The target is an ADP-ribosylglycohydrolase from Rhodobacterales, or possibly one domain of it: MSAAPGHFCPACGTPLKPFLRYPWHLCKDCRDRAVDGAGRALGFGNEGLSGGFMFRYAEDGADDDGWIPCRAVIALVDLRPVYITEARFGGVVAEPLMDRRLADLDRVHDLRRREKVAKAEPGPGPRGRPFSKG

The starting binder is a nanobody: QVQLQESGGGLVQAGGSLRLSCAASGNIYSNNVMGWYRQAPGKEREFVASITSGGSTYYADSVKGRFTISRDNAKNTVYLQMNSLKPEDTAVYYCAVLNIPRRGGRSSKLYWGQGTQVTVSS

Here is the predicted structure of the unmutated complex.
Amino acid sequence: MSAAPGHFCPACGTPLKPFLRYPWHLCKDCRDRAVDGAGRALGFGNEGLSGGFMFRYAEDGADDDGWIPCRAVIALVDLRPVYITEARFGGVVAEPLMDRRLADLDRVHDLRRREKVAKAEPGPGPRGRPFSKG
Amino acid sequence: QVQLQESGGGLVQAGGSLRLSCAASGNIYSNNVMGWYRQAPGKEREFVASITSGGSTYYADSVKGRFTISRDNAKNTVYLQMNSLKPEDTAVYYCAVLNIPRRGGRSSKLYWGQGTQVTVSS
Repeated sequence: MSAAPGHFCPACGTPLKPFLRYPWHLCKDCRDRAVDGAGRALGFGNEGLSGGFMFRYAEDGADDDGWIPCRAVIALVDLRPVYITEARFGGVVAEPLMDRRLADLDRVHDLRRREKVAKAEPGPGPRGRPFSKG
Repeated sequence: QVQLQESGGGLVQAGGSLRLSCAASGNIYSNNVMGWYRQAPGKEREFVASITSGGSTYYADSVKGRFTISRDNAKNTVYLQMNSLKPEDTAVYYCAVLNIPRRGGRSSKLYWGQGTQVTVSS
């Protein structure tokens, strides 16, 4: 017997299985329609099997070089602020933005602004570093 | 292109009421969200309320029970009835419209009004 609905998506109301660590989580469809402060569509993912979180702008094409690693983003679903981050043990979760999240914004991008987060220019790091340095 | 015209702001005593309106014109998609944000001096712009074209409403905790958002889909107009106003509600109130495209790769378009001042005197 499936569990009785103990949770509903805060954005669309669809019944969801409880997720005790993220009790206010949005369904995948509502999370996936999150936008920035200019309405740009976003994509979310994990950096690898060990976890990590990253986002991208859907308009930047299909290439993998558009991803921006971070801890979380603040974005908009139906104009409502949501916090989107890595779920514990993998995956992506979104919840309505709560005050506790504002206490620590290290590596959090607040995307409610109109300006895109600038992707760092390639620098003298891996690309500029000579591999055959004498 | 979408144009937003806000009205209804002003000065009111604490405990009073105001009704904000925002008419949207231009290319409004059938699936859209209209809403209100506000910005007090020295603070970041904050969410107040939103309403989908299907009628679902959302409110910031600070305004629940005092503010009511509604819309007239035929006029593409959103309203914010603000009751029991407090000095803390003093801000410029911005109308917002989010056009939501069908799935398949087009970005939403998010439009902002120029704002209307609401001042609540103690």

The site consists mainly of target loops, around Ala11, Val35 to Ala41, and Asp78 to Pro81. The nanobody meets it with its three variable loops (CDR1, CDR2 and CDR3) and with framework residues such as Tyr37 and Phe47. Numbering runs sequentially along each chain, without an antibody scheme.

All structures and outcomes here are computational predictions, presumably reasonable but not measured. Each trial makes replacements in the baseline, the best binder so far, and is compared with it.

Q: Binder Ala96 packs against target Leu79, while Gly105, also in CDR3, has no steady contact. What does p.Ala96Leu + p.Gly105Tyr do?

A: The pair scores above the starting design and becomes the baseline. Leu96 still meets target Leu79, and Tyr105 grazes target Asp32, Arg33 and Ala41. A larger hydrophobic side chain may fill the space beside Leu79 better, but neither replacement is tested alone.

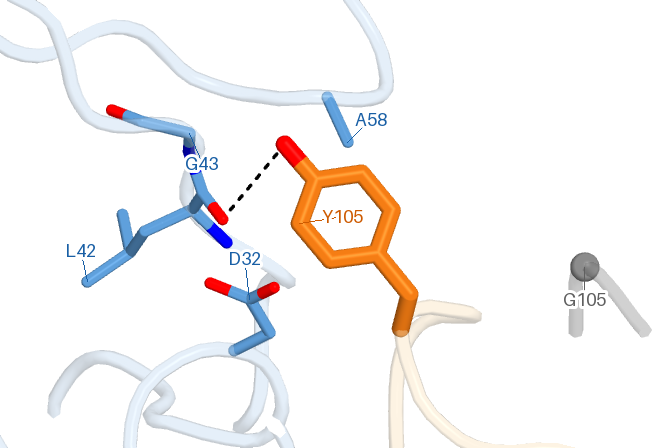
Superposed view of p.Gly105Tyr near target Asp32, Leu42 and Gly43, with the old side chain gray, the new one orange and target residues blue. Throughout, dashed lines are the polar contacts of just the one model drawn; a bond that most other predictions lack is treated as absent in the text.

Q: In CDR2, binder Tyr58 hydrogen-bonds to the backbone of target Ala11 and lies against target Arg80. How does p.Tyr58Gln fare?

A: It is predicted to bind far worse, and no reliable pose emerges. Glutamine can hydrogen-bond but lacks a flat ring to lay against arginine, which may matter in this version of the binder.

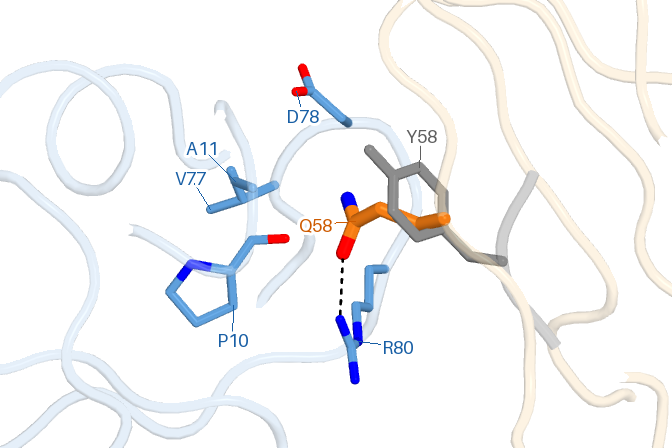
The p.Tyr58Gln replacement with target Ala11, Val77 and Arg80.

Q: Binder Leu110, in CDR3, rests on target Gly37 and Ala38. What follows from p.Leu110Phe?

A: The variant scores far below the baseline, with its placement uncertain. Glycine and alanine offer a surface that is mostly backbone, and a rigid ring may fit it less well than leucine.

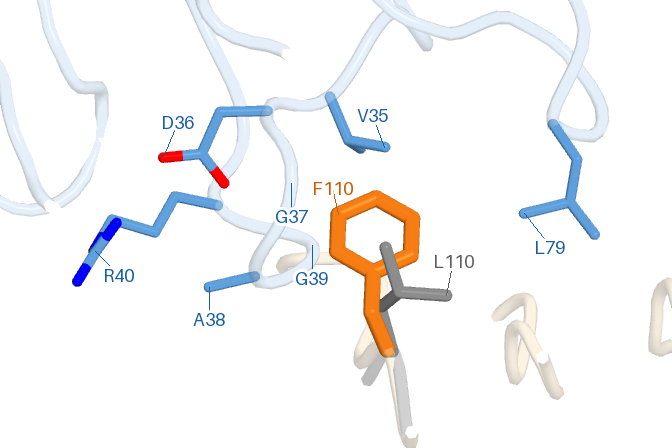
Superposed view of p.Leu110Phe with target Gly37, Ala38 and Gly39.

Q: In CDR1, binder Val33 sits against target Asp78 and Leu79, and Met34 only brushes Leu79. Leu110 covers target Gly37 and Ala38. What about p.Val33Arg + p.Met34Asp + p.Leu110Trp?

A: The set is predicted to destabilize the complex severely, leaving no trustworthy pose. Arginine and tryptophan could crowd their sites, and aspartate puts a charge where nanobodies usually bury a hydrophobic residue. Any of these could be responsible.

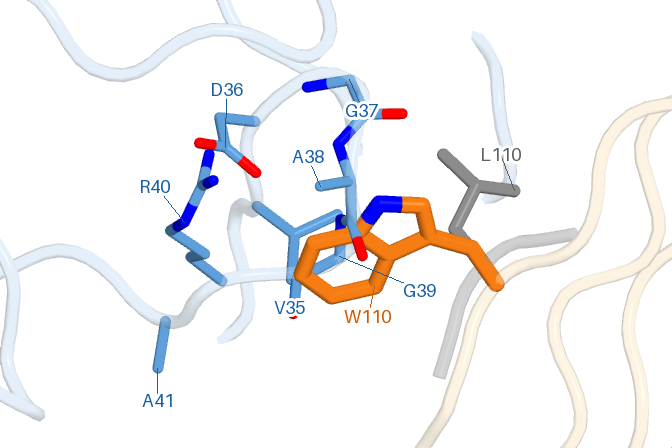
Superposed view of p.Leu110Trp with target Val35, Gly37 and Ala38.

Q: Binder Tyr58 contacts target Ala11 and Arg80, Leu96 meets target Leu79, and Leu110 meets target Gly37 and Ala38. How does p.Tyr58Phe + p.Leu96Ala + p.Leu110Gln compare?

A: It underperforms badly in silico and cannot be placed with confidence. It removes a hydroxyl, shrinks one hydrophobic contact and makes another polar. The starting design has a pose with Ala96, so that reversion alone seems an unlikely explanation.

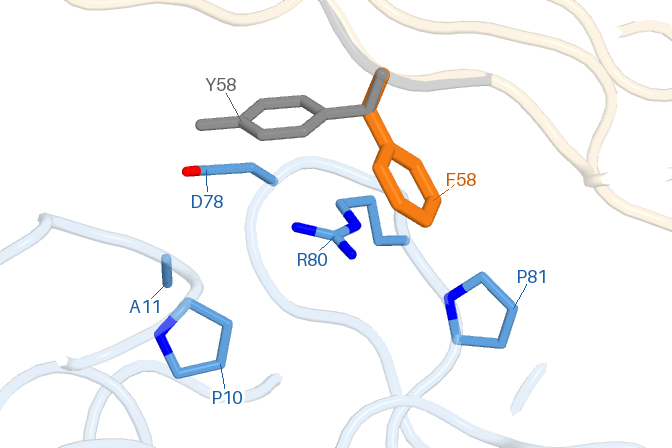
Superposed view of p.Tyr58Phe with target Ala11, Arg80 and Pro81.

Q: Binder Ser50, in CDR2, hydrogen-bonds to the backbone of target Asp78 and touches Leu79. Ser107 skims target Gly39 to Ala41, and Leu110 lies on target Gly37 and Ala38. What is the effect of p.Ser50Arg + p.Ser107Tyr + p.Leu110Ser?

A: Predicted binding is much worse, and the pose is unresolved. Arginine may be too long for serine's place, while Ser110 gives up hydrophobic surface. The individual effects cannot be separated.

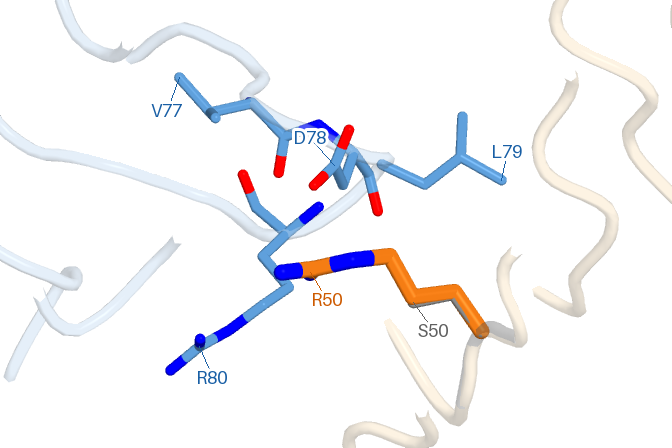
Superposed view of p.Ser50Arg with target Asp78, Leu79 and Arg80.

Q: Binder Ser50 contacts target Asp78 and Leu79. In CDR3, Leu98 packs against target Val35 and Leu79, and Ser108 forms a backbone-to-backbone hydrogen bond with target Gly39. What does p.Ser50Ala + p.Leu98Gly + p.Ser108Gly bring?

A: This variant falls far below the baseline's score, without a dependable pose. A hydroxyl and a hydrophobic contact disappear together. Glycine could keep the backbone bond, but the added flexibility may loosen CDR3.

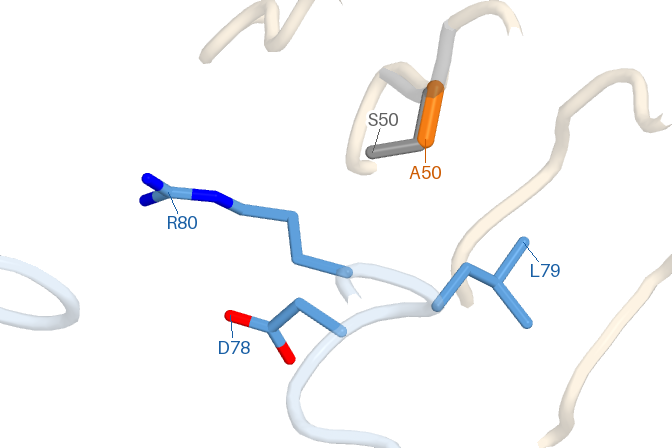
Superposed view of p.Ser50Ala with target Asp78, Leu79 and Arg80.

Q: Binder Leu110 packs against target Gly37 and Ala38. How does p.Leu110Thr do by itself?

A: It is predicted to bind far worse, with no convincing placement. Threonine is shorter, more polar and branched next to the backbone. Taken with the phenylalanine result, this suggests that both leucine's shape and its hydrophobicity count.

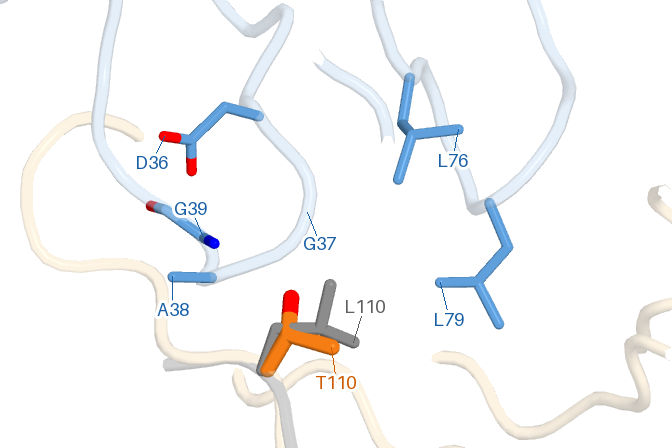
Superposed view of p.Leu110Thr with target Gly37, Ala38 and Leu79.

Q: Binder Tyr58 engages target Ala11 and Arg80, Tyr105 lightly touches target Asp32, Arg33 and Ala41, and Leu110 rests on target Gly37 and Ala38. What happens with p.Tyr58His + p.Tyr105Lys + p.Leu110Lys?

A: The combination strongly underperforms in silico and yields no credible pose. The added positive charges may suit this arginine-bearing surface poorly, although losing Leu110 could be enough.

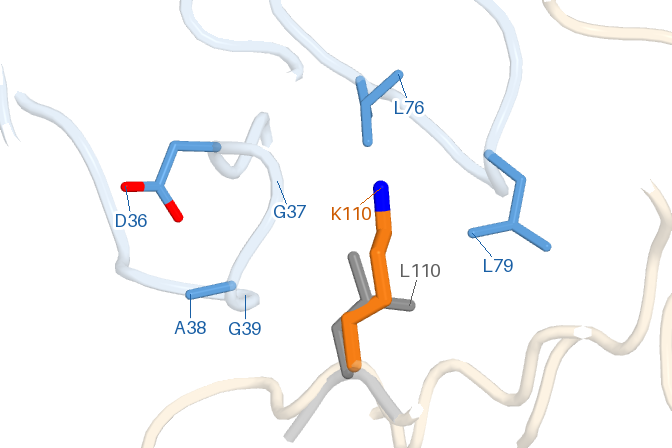
Superposed view of p.Leu110Lys with target Asp36, Gly37 and Ala38.

Q: Binder Val33 lies against target Asp78 and Leu79. What comes of p.Val33Ile?

A: It scores far below the baseline, and the pose becomes uncertain. Isoleucine adds just one carbon with similar chemistry, so the fit here is probably tight.

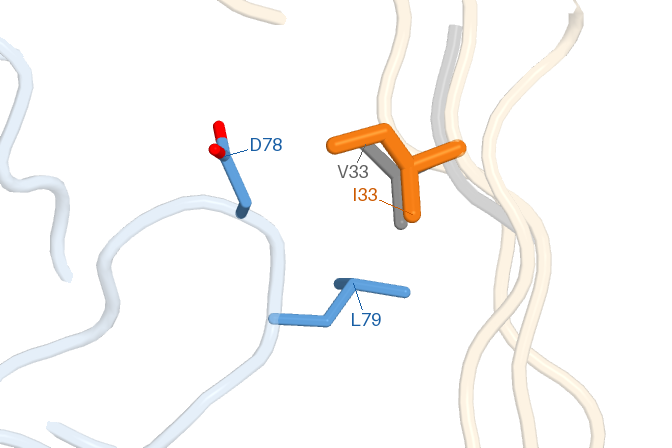
The p.Val33Ile replacement with target Asp78 and Leu79.

Q: Binder Leu98 sits against target Val35 and Leu79. How does p.Leu98Met compare?

A: It is predicted to bind worse. Met98 makes only glancing contact with target Val35, Asp78 and Leu79. Its slender, flexible chain apparently fills this hydrophobic patch less well than branched leucine.

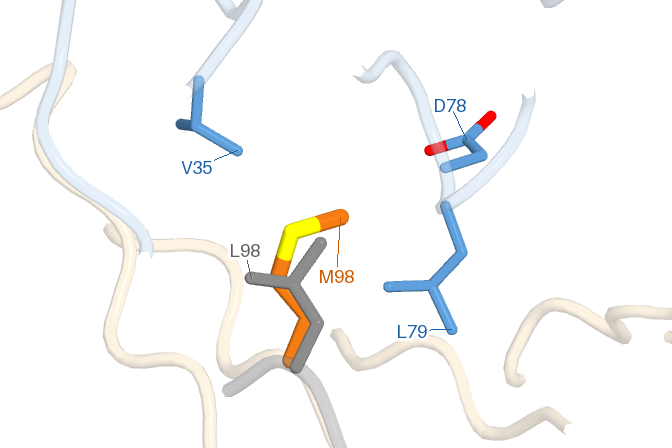
The p.Leu98Met replacement with target Val35, Asp78 and Leu79.

Q: Binder Met34 brushes target Leu79, Tyr58 contacts target Ala11 and Arg80, and CDR3's Arg106 grazes target Ala41. What results from p.Met34Leu + p.Tyr58Gln + p.Arg106Ser?

A: The set is predicted to stabilize the complex and becomes the baseline. Gln58 packs against target Ala11 and Arg80 and hydrogen-bonds to Arg80 and the Val77 backbone, as suits an amide that both donates and accepts. Leu34 still only brushes target Leu79, and Ser106 has no steady contact. Elsewhere, binder Thr52 gains packing on target Asp78, while Trp112 loses its hydrogen bond to the target Gly37 backbone.

Alone, p.Tyr58Gln scores far below its baseline, so its value appears to depend on one or both companions. Their contacts do not show why.

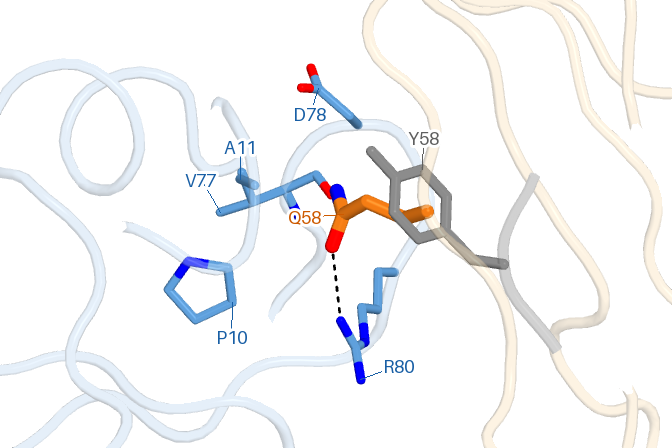
The p.Tyr58Gln replacement with target Ala11, Val77, Asp78 and Arg80.

Q: Binder Asn99, in CDR3, makes no steady contact with the target. What does p.Asn99Gln do?

A: It underperforms the baseline in silico. Gln99 has no steady contact either, so the interface offers no explanation. An effect on loop shape is possible.

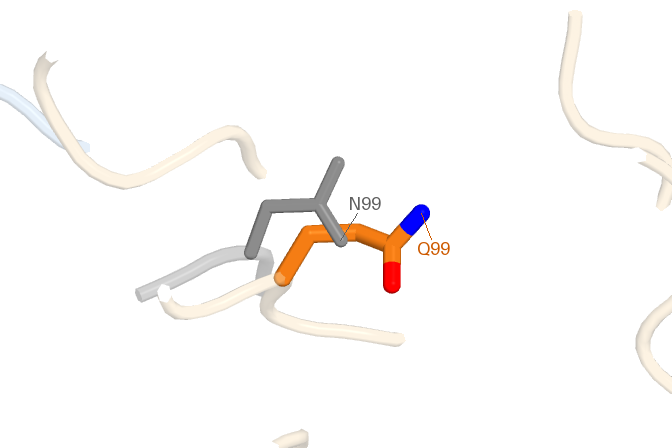
The p.Asn99Gln replacement, with no target residue near enough to draw.

Q: Binder Gln58 contacts target Ala11, Val77 and Arg80, while Ser107 now has no steady partner. How does p.Gln58Tyr + p.Ser107Pro fare?

A: The pair is predicted to destabilize the complex greatly, and no firm pose remains. Tyrosine gives up the amide's hydrogen bonds, but earlier baselines accommodate it. Proline may instead distort the backbone beside binder Ser108, though the trial cannot distinguish these causes.

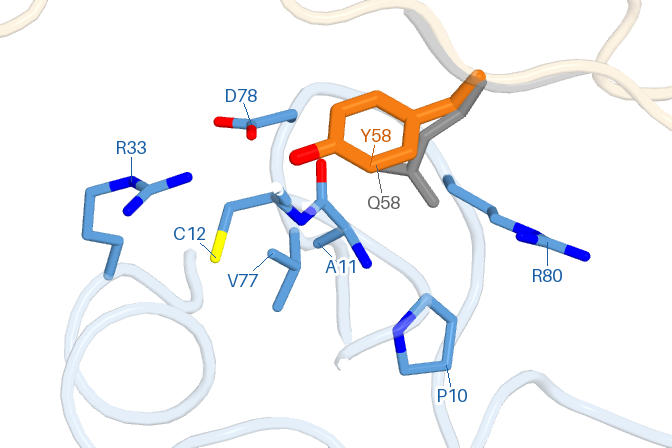
Superposed view of p.Gln58Tyr with target Ala11, Val77 and Arg80.

Q: Binder Ser50 hydrogen-bonds to the target Asp78 backbone and packs against Leu79. What follows from p.Ser50Thr?

A: The score drops far below the baseline, and the placement is unreliable. Threonine keeps the hydroxyl, so its extra methyl probably crowds the site or turns that hydroxyl away.

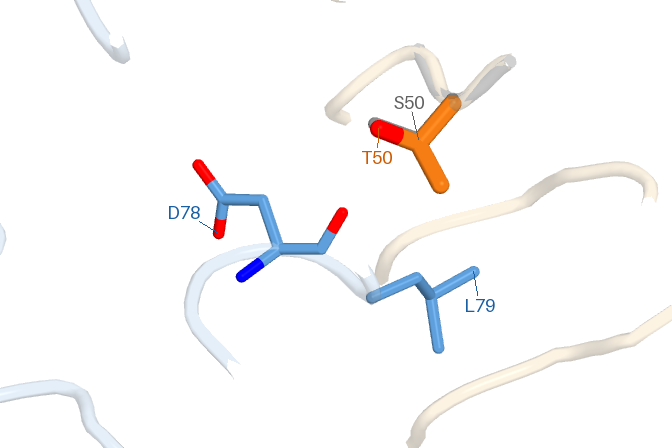
Superposed view of p.Ser50Thr with target Asp78 and Leu79.

Q: Binder Arg103, in CDR3, has no steady target contact. What is the effect of p.Arg103Gly?

A: It outperforms the baseline in silico and is carried forward. Gly103 also lacks steady contact, leaving the gain unexplained by the interface. Less positive charge or an easier turn in the loop might help.

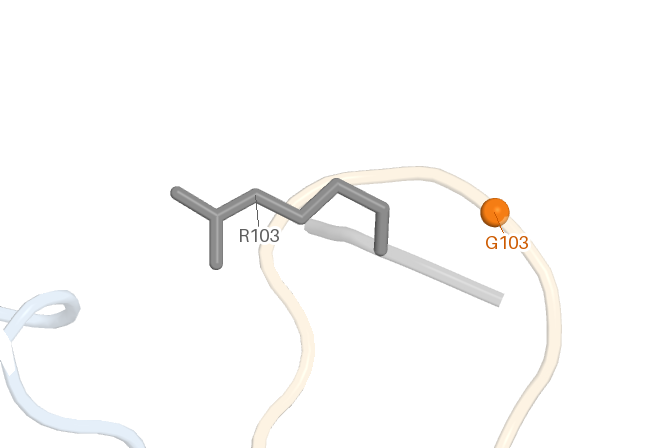
Superposed view of p.Arg103Gly, with no target residue near enough to draw.

Q: Binder Gln58 touches target Ala11 and hydrogen-bonds to Val77 and Arg80, and Leu96 packs against target Leu79. What about p.Gln58Val + p.Leu96Phe?

A: This variant is predicted to bind much worse and has no well-defined pose. Valine's side chain cannot hydrogen-bond, and phenylalanine may overfill the space beside Leu79. Either could account for the loss.

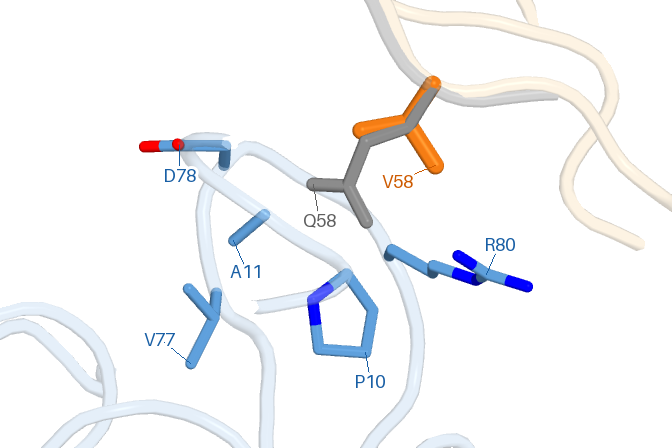
Superposed view of p.Gln58Val with target Ala11, Val77 and Arg80.

Q: Binder Ser56, in CDR2, skims target Ala11 and Cys12. How does p.Ser56Asp compare?

A: It scores about level with the baseline and is not kept. Asp56 packs against target Cys12 but forms no salt bridge, and this peripheral contact seems to add little.

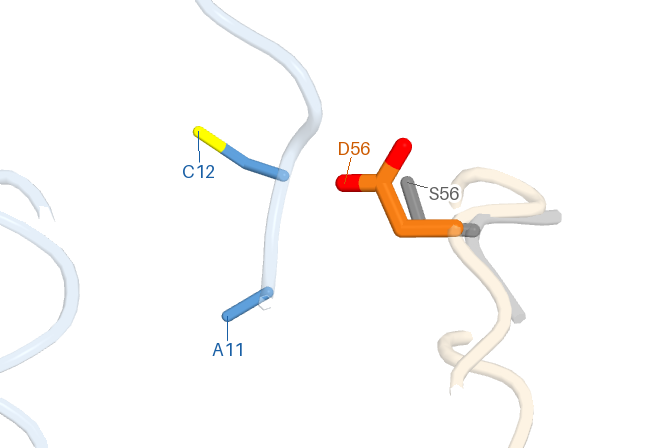
The p.Ser56Asp replacement with target Ala11 and Cys12.

The best design overall carries p.Met34Leu + p.Tyr58Gln + p.Ala96Leu + p.Arg103Gly + p.Gly105Tyr + p.Arg106Ser. It scores far above the start, and its interface is predicted with confidence.

Its sequence is: QVQLQESGGGLVQAGGSLRLSCAASGNIYSNNVLGWYRQAPGKEREFVASITSGGSTQYADSVKGRFTISRDNAKNTVYLQMNSLKPEDTAVYYCLVLNIPRGGYSSSKLYWGQGTQVTVSS

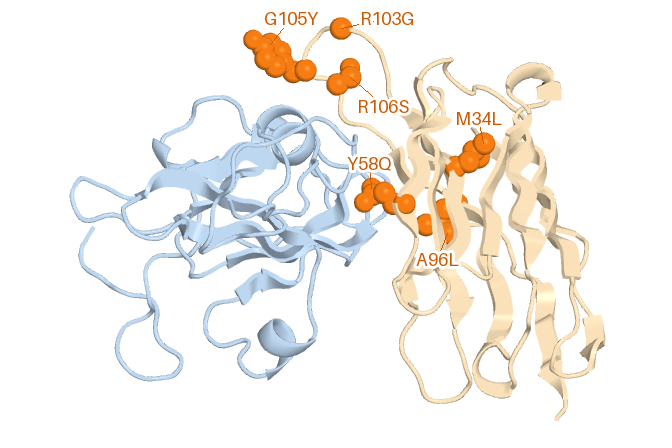
The whole final complex, with the target pale blue, the binder pale orange and the side chains that differ from the start as orange spheres.

The predictions favor a binder that closely surrounds target Leu79, using the hydrophobic Val33, Phe47 and Leu96 together with Tyr37, which also hydrogen-bonds to its backbone. The small Ser50 bonds to the target Asp78 backbone, with Thr52 packing nearby. At binder position 58, glutamine's amide suits target Val77 and Arg80, but is favored only in the company of Leu34 and Ser106.

Along the target's other main loop, the predictions favor leucine at binder position 98 against Val35 and at position 110 against Gly37. Backbone hydrogen bonds from binder Leu110 to target Ala38 and from Ser108 to target Gly39 complete the fit. Away from the interface, the predictions prefer glycine to arginine at binder position 103 and asparagine to glutamine at 99.

They argue against even one extra carbon at binder positions 33 and 50, against methionine at 98, and against replacing Leu110, since every variant that does so scores far below its baseline.